Changing a minibinder against a Luteibacter DUF4879 protein

The target was a DUF4879 domain-containing protein from Luteibacter.

Target sequence: MKKATLPFSLFALCAALSPGPTQADQYVRMLDASGAPDVSGLYAERSSASTLTSAHVVAVHSAQGGNEVIPPGAWSTQQDHGGANMTIITEEIGYGRFEQASLLSNPLREVRREPLCDYGAPAPCNGRGTIVGYRRHWNASGFEGGNFQFTVYPNSNGGGSVQSAFLTIR

Starting minibinder: MKAMTREMKRLLISSLLKKPARFERYLEFMKGEIRAAPPEKRAELYEEFMEIARENIDPGDEELKRELKKFEEEMKQ

Predicted starting complex, target first:
Amino acid sequence: MKKATLPFSLFALCAALSPGPTQADQYVRMLDASGAPDVSGLYAERSSASTLTSAHVVAVHSAQGGNEVIPPGAWSTQQDHGGANMTIITEEIGYGRFEQASLLSNPLREVRREPLCDYGAPAPCNGRGTIVGYRRHWNASGFEGGNFQFTVYPNSNGGGSVQSAFLTIR
Amino acid sequence: MKAMTREMKRLLISSLLKKPARFERYLEFMKGEIRAAPPEKRAELYEEFMEIARENIDPGDEELKRELKKFEEEMKQ
Repeated sequence: MKKATLPFSLFALCAALSPGPTQADQYVRMLDASGAPDVSGLYAERSSASTLTSAHVVAVHSAQGGNEVIPPGAWSTQQDHGGANMTIITEEIGYGRFEQASLLSNPLREVRREPLCDYGAPAPCNGRGTIVGYRRHWNASGFEGGNFQFTVYPNSNGGGSVQSAFLTIR
Repeated sequence: MKAMTREMKRLLISSLLKKPARFERYLEFMKGEIRAAPPEKRAELYEEFMEIARENIDPGDEELKRELKKFEEEMKQ
């Protein structure tokens, strides 16, 4: 019976600034990706709202390609991307852990996270409703494209299966 | 710079094997990853993927075996 003693916010900040990406990646992978609930919530009984059921890329931003919305089922972007402020945006439905994103097999840093709520369809929460997933922003500045992969793993108590999203970014 | 542990890769591949259409798409993604990798890393990436896939395909799933065999032949070209 183990209680979390790590100050998650401090380690997340330190991991983001760490010069060694290996420790930062391990720290991010071990933290609860929700960023909000305490560790004790990970042992709660499964519910339908917590079941990990899907993951996908919703948008890519970059100086070269602008803002491109990625339709369901797409395997690649239509725009060429690269340059400053390159950001890849994923969404997953359900609660997971060990969220990871990579571009050309280089781990990407999560720089923003937005909870999603169910208002008939998942959308960014407006202060009401139950969180059903997350929209995540991954920093890819400095890349000129390549193969992107996002993976999220189910909680031991949350149910569902590993979810993944793949996209070739031109 | 390792993105995933081997166990995490195994879990991912196992999840993809449950849905043949998703596994087929992942095979095309992996082909691209291996071909884009530095030449000195390509054999390592290929062999690790093949090892994990072979370990996790049901012995009786002839469709997945055939898909993996096709991928193997394509990667030898």

All structures and outcomes here were computed, so each verdict reflects a predicted interface rather than an experiment.

Round 1 made the changes Lys9Phe and Arg25Ile to the starting design, the initial reference. In the binder's first helix, Lys9 had grazed the target's Tyr153; in its second, Arg25 had rested against the target's Trp75. The variant was predicted to lower affinity and was dropped. It could not be placed reliably on the target, and the effects of trading each positive charge for a hydrophobic group could not be separated.

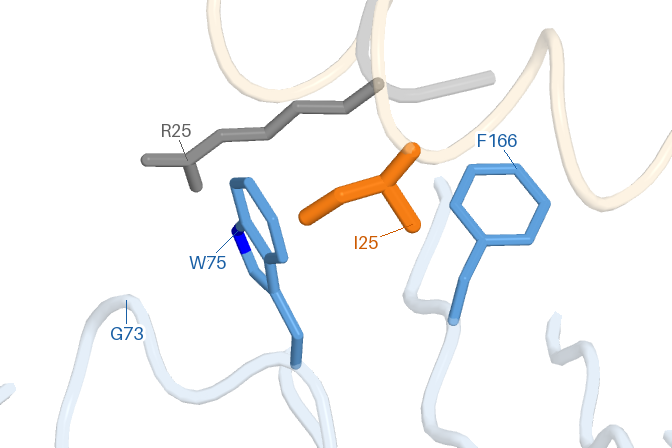
Arg25Ile near Gly73, Trp75 and Phe166, with the old side chain gray, the new one orange and target residues blue. Only one of the repeated predictions is pictured each time, with dashes for its possible hydrogen bonds; the description keeps to bonds found in a majority of the models.

Round 2 tested Met8Glu alone. This first-helix methionine had lain against the target's Phe98 and Tyr153, with a backbone hydrogen bond to the latter. Predicted binding worsened, so Met8 stayed. No dependable pose emerged, but a carboxylate would probably be costly to bury against aromatic rings that had suited a flexible, nonpolar side chain.

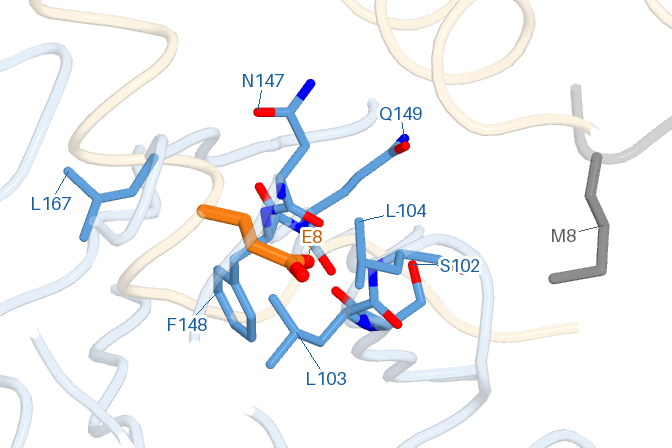
Met8Glu overlaid on the reference pose, with target residues including Leu103, Phe148 and Gln149.

Round 3 combined Lys2Met, Ala3Gly, Leu11Gln and Arg22Asp. In the binder's N-terminal loop, Lys2 had no stable partner, while the Ala3 backbone hydrogen-bonded to the target's Gln100. On the helices, Leu11 had leaned on the target's Tyr153 and Arg22 had hydrogen-bonded to its Ser164. The model suggested that the set enhanced recognition, and it became the reference. Met2 now lay against the target's Pro107, whereas Gly3 only brushed Gln100, Gln11 only brushed Tyr153 and Val162, and Asp22 had no lasting contact. The nonpolar contact at position 2 may have helped, but no change was isolated.

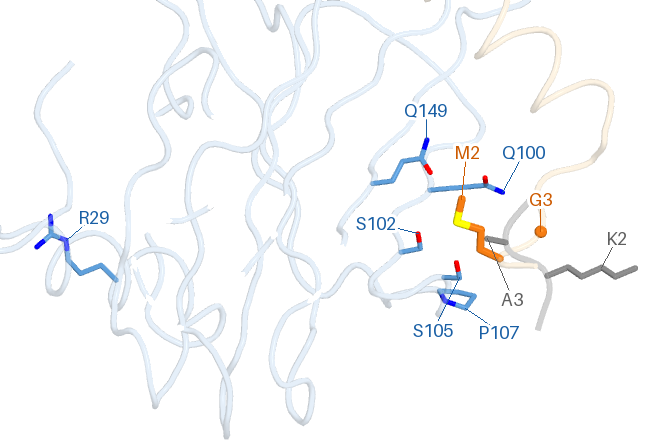
Lys2Met and Ala3Gly near the target's Gln100, Ser105 and Pro107.

Round 4 paired Met2Ile with Tyr26Leu. Met2 had contacted the target's Pro107, and Tyr26, in the second helix, its Phe166. The pair left a much weaker predicted binder and was discarded. The binding mode was unresolved. Both replacements were hydrophobic, so the problem may have been shape, with a branched side chain replacing a flexible one and an aromatic ring lost.

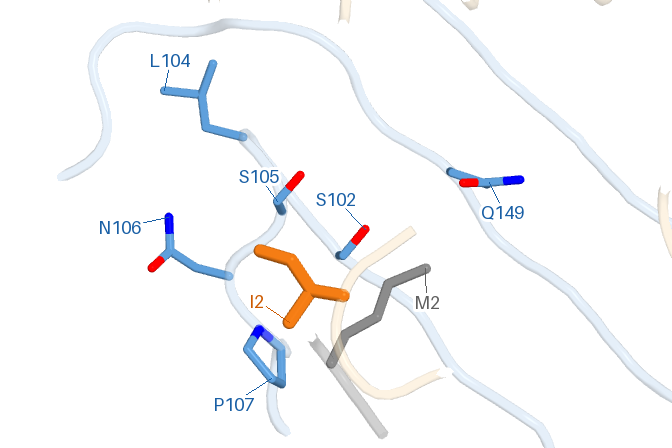
Met2Ile overlaid on the reference pose, near the target's Ser105, Asn106 and Pro107.

Round 5 introduced Gln11Val and Arg25Val. Gln11 had skimmed the target's Tyr153 and Val162, while Arg25 lay against its Trp75 and hydrogen-bonded to the Ala74 backbone. The variant was classed as sharply lowering predicted affinity and was not kept. There was no trustworthy complex to inspect. Valine is a poor helix former, which could have mattered at either site.

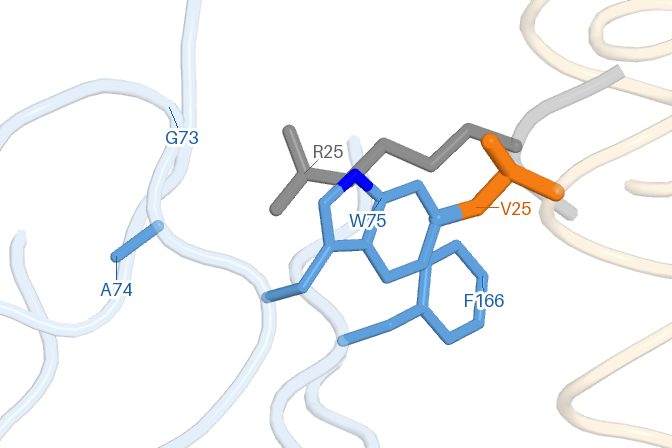
Arg25Val beside the target's Ala74, Trp75 and Phe166.

Round 6 tried Lys9Met, at a position that had only grazed the target's Tyr153. Computed binding worsened greatly, and Lys9 was retained. The model found no convincing placement, and so slight an original contact did not explain the loss.

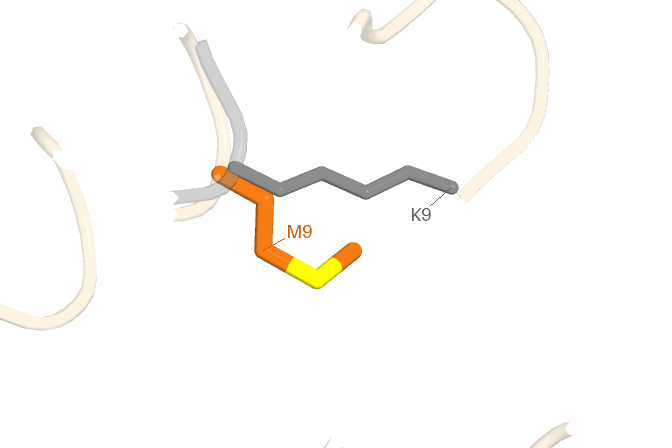
Lys9Met, with no target residue close enough to be drawn.

Round 7 brought together Met8Ser, Arg25Glu, Tyr26Asn and Phe29Val. On the target, Met8 had engaged Phe98 and Tyr153, Arg25 had met Ala74 and Trp75, Tyr26 had touched Phe166, and the second helix's Phe29 had covered Asn147, Gln149 and Phe166. The model suggested that these changes severely hindered recognition, and the reference stood. The pose was uncertain, plausibly because so much nonpolar surface had been removed from both helices at once.

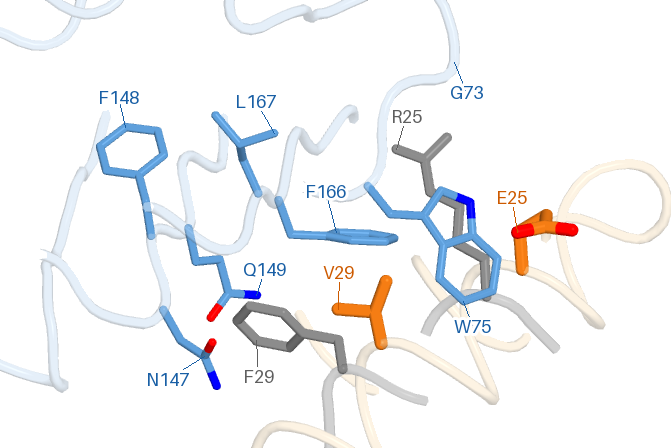
Arg25Glu and Phe29Val overlaid on the reference pose, near the target's Trp75, Asn147 and Phe166.

Round 8 comprised Met8Ala, Gln11Arg, Tyr26Phe and Arg35Glu. Met8 had sat against the target's Phe98 and Tyr153, Gln11 lightly against Tyr153 and Val162, and Tyr26 against Phe166; Arg35, in the second helix, had no regular partner. The result was a far weaker predicted binder, which was set aside. No reliable geometry was obtained. Shortening Met8 was a reasonable suspect, since it removed nonpolar bulk, but the other changes could have contributed.

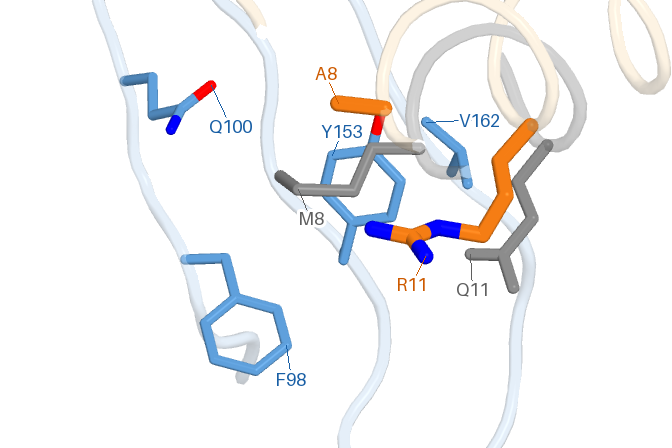
Met8Ala and Gln11Arg overlaid on the reference pose, near the target's Phe98, Tyr153 and Val162.

Round 9 made Leu12Tyr and Glu33Phe. Leu12, in the first helix, had nestled against the target's Thr151 and Val162, and Glu33, in the second, had hydrogen-bonded to its Ser105. The variant was predicted to lower affinity substantially and was rejected. It lacked a credible pose. Tyrosine may have crowded the space leucine filled, and phenylalanine could not supply glutamate's hydrogen bond.

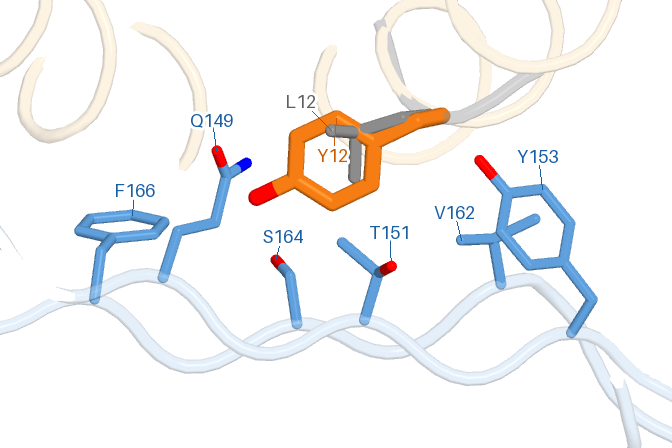
Leu12Tyr overlaid on the reference pose, near the target's Thr151, Val162 and Ser164.

Round 10 joined Ser15Lys with Arg25Gly. Ser15, in the first helix, had just reached the target's Val162, while Arg25 had contacted its Trp75 and the Ala74 backbone. Predicted binding improved greatly, and this became the reference. Lys15 hydrogen-bonded to the target's Gln163, Gly25 only skimmed Trp75, and the binder shifted. Its Met8 gained the target's Val162 but lost the backbone bond to Tyr153, Leu12 moved from Thr151 to Gln163 and Ser164, and Phe29 left Gln149. Lysine's reach and the room freed beside Trp75 may both have favored the new seating.

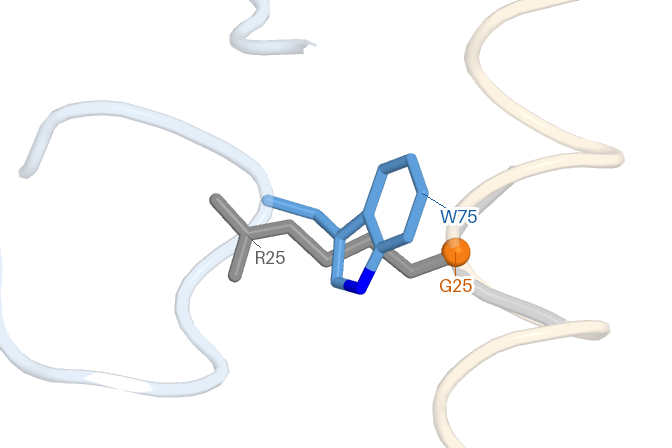
Arg25Gly beside the target's Trp75, with the old binder overlaid on the new pose.

Round 11 tested Gly3Glu, where the loop glycine had been lightly touching the target's Tyr153. The model suggested enhanced recognition, and Glu3 was carried into the reference. The glutamate itself still only brushed Tyr153, but its neighbors gained: Met1 settled against the target's Gln100, and Met2 contacted Phe98 and formed a backbone hydrogen bond to Gln100. The benefit was probably indirect, perhaps from making the loop less flexible.

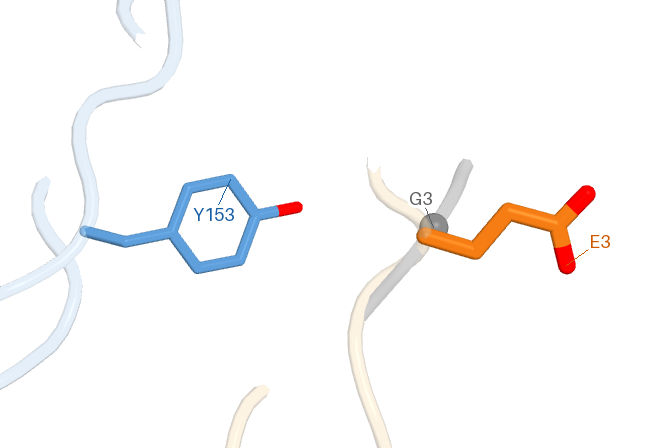
Gly3Glu beside the target's Tyr153.

Round 12 combined Gly25Arg with Arg54Tyr. Gly25 had been marginally in contact with the target's Trp75, and Arg54, in the third helix, had no persistent contact. The changes left a much weaker predicted binder and were not adopted. Tyr54 found no partner either, while Arg25 lay against Trp75 again and the binder's Phe29 lost its contact with that ring. Arginine may have displaced a more useful interaction, although an effect of Tyr54 could not be excluded.

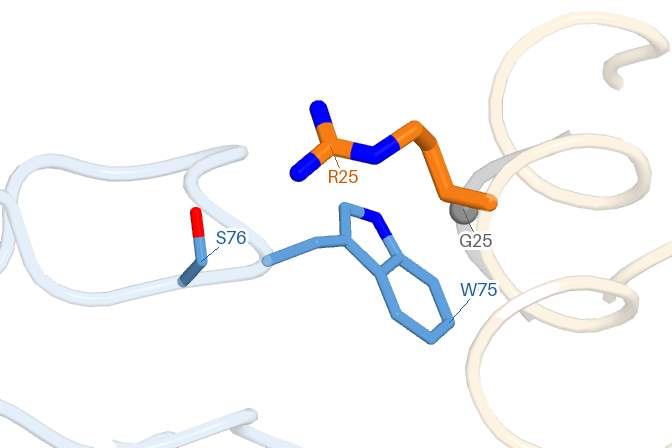
Gly25Arg near the target's Trp75 and Ser76.

Round 13 introduced Met2Ile, Glu3Val, Leu16Phe and Asp22Tyr. Met2 had rested on the target's Phe98 and Tyr153, with backbone bonds to Gln100 and Tyr153, and Glu3 had brushed Tyr153. The first helix's Leu16 had pressed against the target's Trp75, which Asp22 grazed. The variant was classed as strongly lowering predicted affinity and was dropped. Its placement was unreliable. Branched residues might have distorted the loop, or added rings might have crowded Trp75.

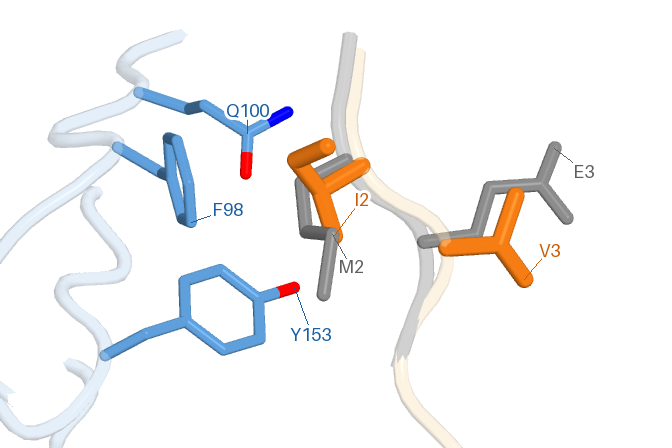
Met2Ile and Glu3Val near the target's Phe98, Gln100 and Tyr153.

Round 14 tried Phe29Arg alone. Phe29 had been surrounded by the target's Trp75, Asn147, Phe148, Phe166 and Leu167, with a backbone hydrogen bond to Asn147. Computed binding worsened markedly, so phenylalanine stayed. No well-defined complex resulted. This largely aromatic and aliphatic site probably could not compensate for burying a charge in place of a ring.

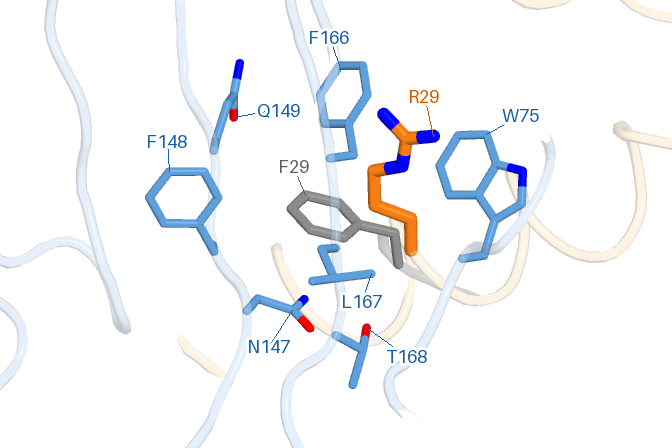
Phe29Arg overlaid on the reference pose, among the target's Trp75, Phe148, Phe166 and Leu167.

Round 15 paired Met4Gln with Gly25His. Met4, in the loop, had lain across the target's Thr151, Tyr153 and Val162, its backbone bonded to Tyr153; Gly25 had skimmed Trp75. The model suggested that the pair greatly hindered recognition, and the reference was unchanged. Gln4 made only glancing contact with the target's Gln100, Thr151 and Tyr153, while Met2 lost Tyr153 and Met8 lost Val162. His25 and Asp22 now leaned on the target's Trp75, Leu16 reached Phe166, and Glu33 bonded to Ser105. Those gains apparently could not offset the loosened N-terminal contacts, though neither change was tested alone.

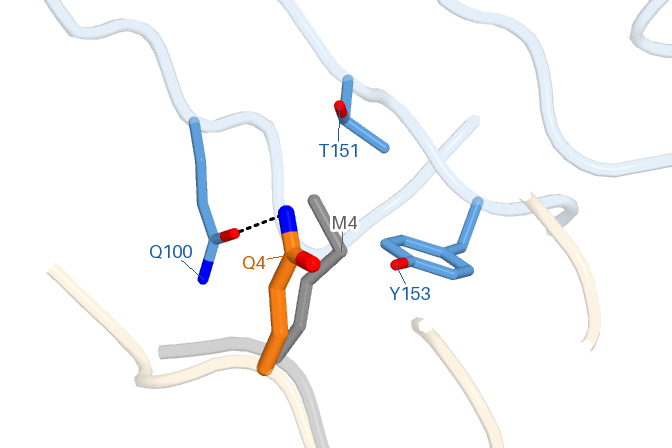
Met4Gln near the target's Gln100, Thr151 and Tyr153, with the old binder overlaid on the new pose.

Round 16 tested Phe29Glu, replacing the ring that sat among the target's Trp75, Asn147, Phe148, Phe166 and Leu167. It left a far weaker predicted binder and was discarded. The pose was again indeterminate. With both charges disfavored here, the site most likely needed nonpolar bulk.

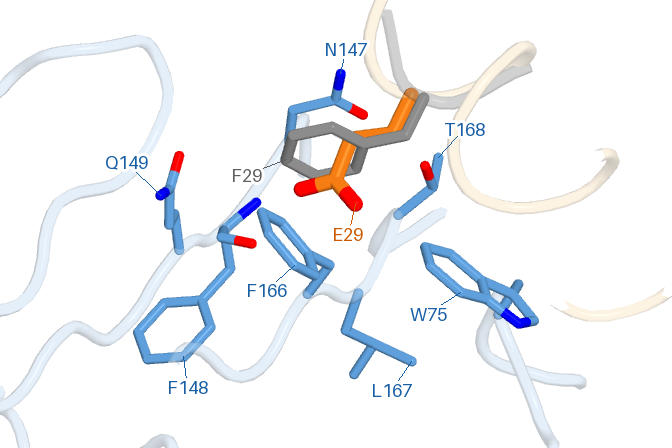
Phe29Glu overlaid on the reference pose, among the target's Trp75, Asn147, Phe148 and Phe166.

Round 17 made Met2Pro and Leu12Phe. Met2 had contacted the target's Phe98 and Tyr153 and made backbone bonds to Gln100 and Tyr153, while Leu12 had fitted against Val162, Gln163 and Ser164. The variant was predicted to lower affinity heavily and was not kept. The model could not settle on a placement. Proline restricts the backbone and lacks an amide hydrogen, and phenylalanine may have been too bulky at position 12; either could have been responsible.

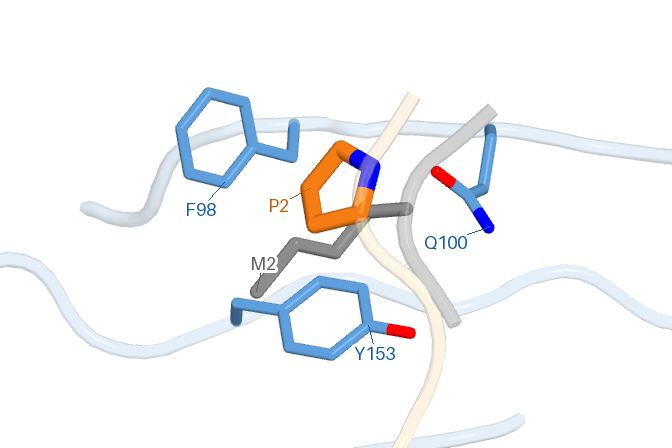
Met2Pro overlaid on the reference pose, near the target's Phe98, Gln100 and Tyr153.

The best design was the reference from round 11, carrying Lys2Met, Ala3Glu, Leu11Gln, Ser15Lys, Arg22Asp and Arg25Gly. It was predicted to bind far better than the start, with a confidently modelled interface.

Final sequence: MMEMTREMKRQLISKLLKKPADFEGYLEFMKGEIRAAPPEKRAELYEEFMEIARENIDPGDEELKRELKKFEEEMKQ

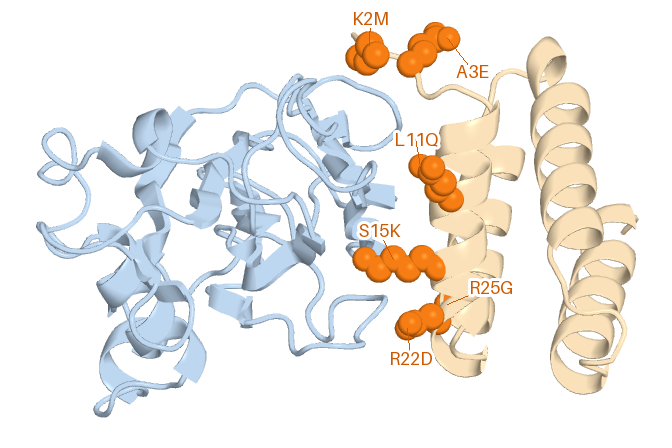
The whole final complex, with the target pale blue, the binder pale orange and side chains differing from the start as orange spheres.

The predictions favored a binder covering two largely nonpolar patches on the target. Around the target's Phe98, Tyr153 and Val162, they favored flexible methionines at binder positions 2, 4 and 8, with loop backbone hydrogen bonds to Gln100 and Tyr153, Met1 against Pro107, and glutamate over glycine at position 3. Around the target's Trp75, Phe148 and Phe166, they favored Phe29, flanked by Tyr26 and Leu16. Leu12 fitted between the patches, while the binder's Lys15 and Glu33 provided hydrogen bonds to the target's Gln163 and Asn147.

The clearest things to avoid, each shown by a single change, were either charge at binder position 29, glutamate at 8 and, for unclear reasons, methionine at 9. Combined changes argued more tentatively against aromatic rings at 12, branched residues or proline at 2, glutamine at 4, and bulk at 25 in the shifted pose, where glycine appeared to leave the target's Trp75 available to the binder's Phe29.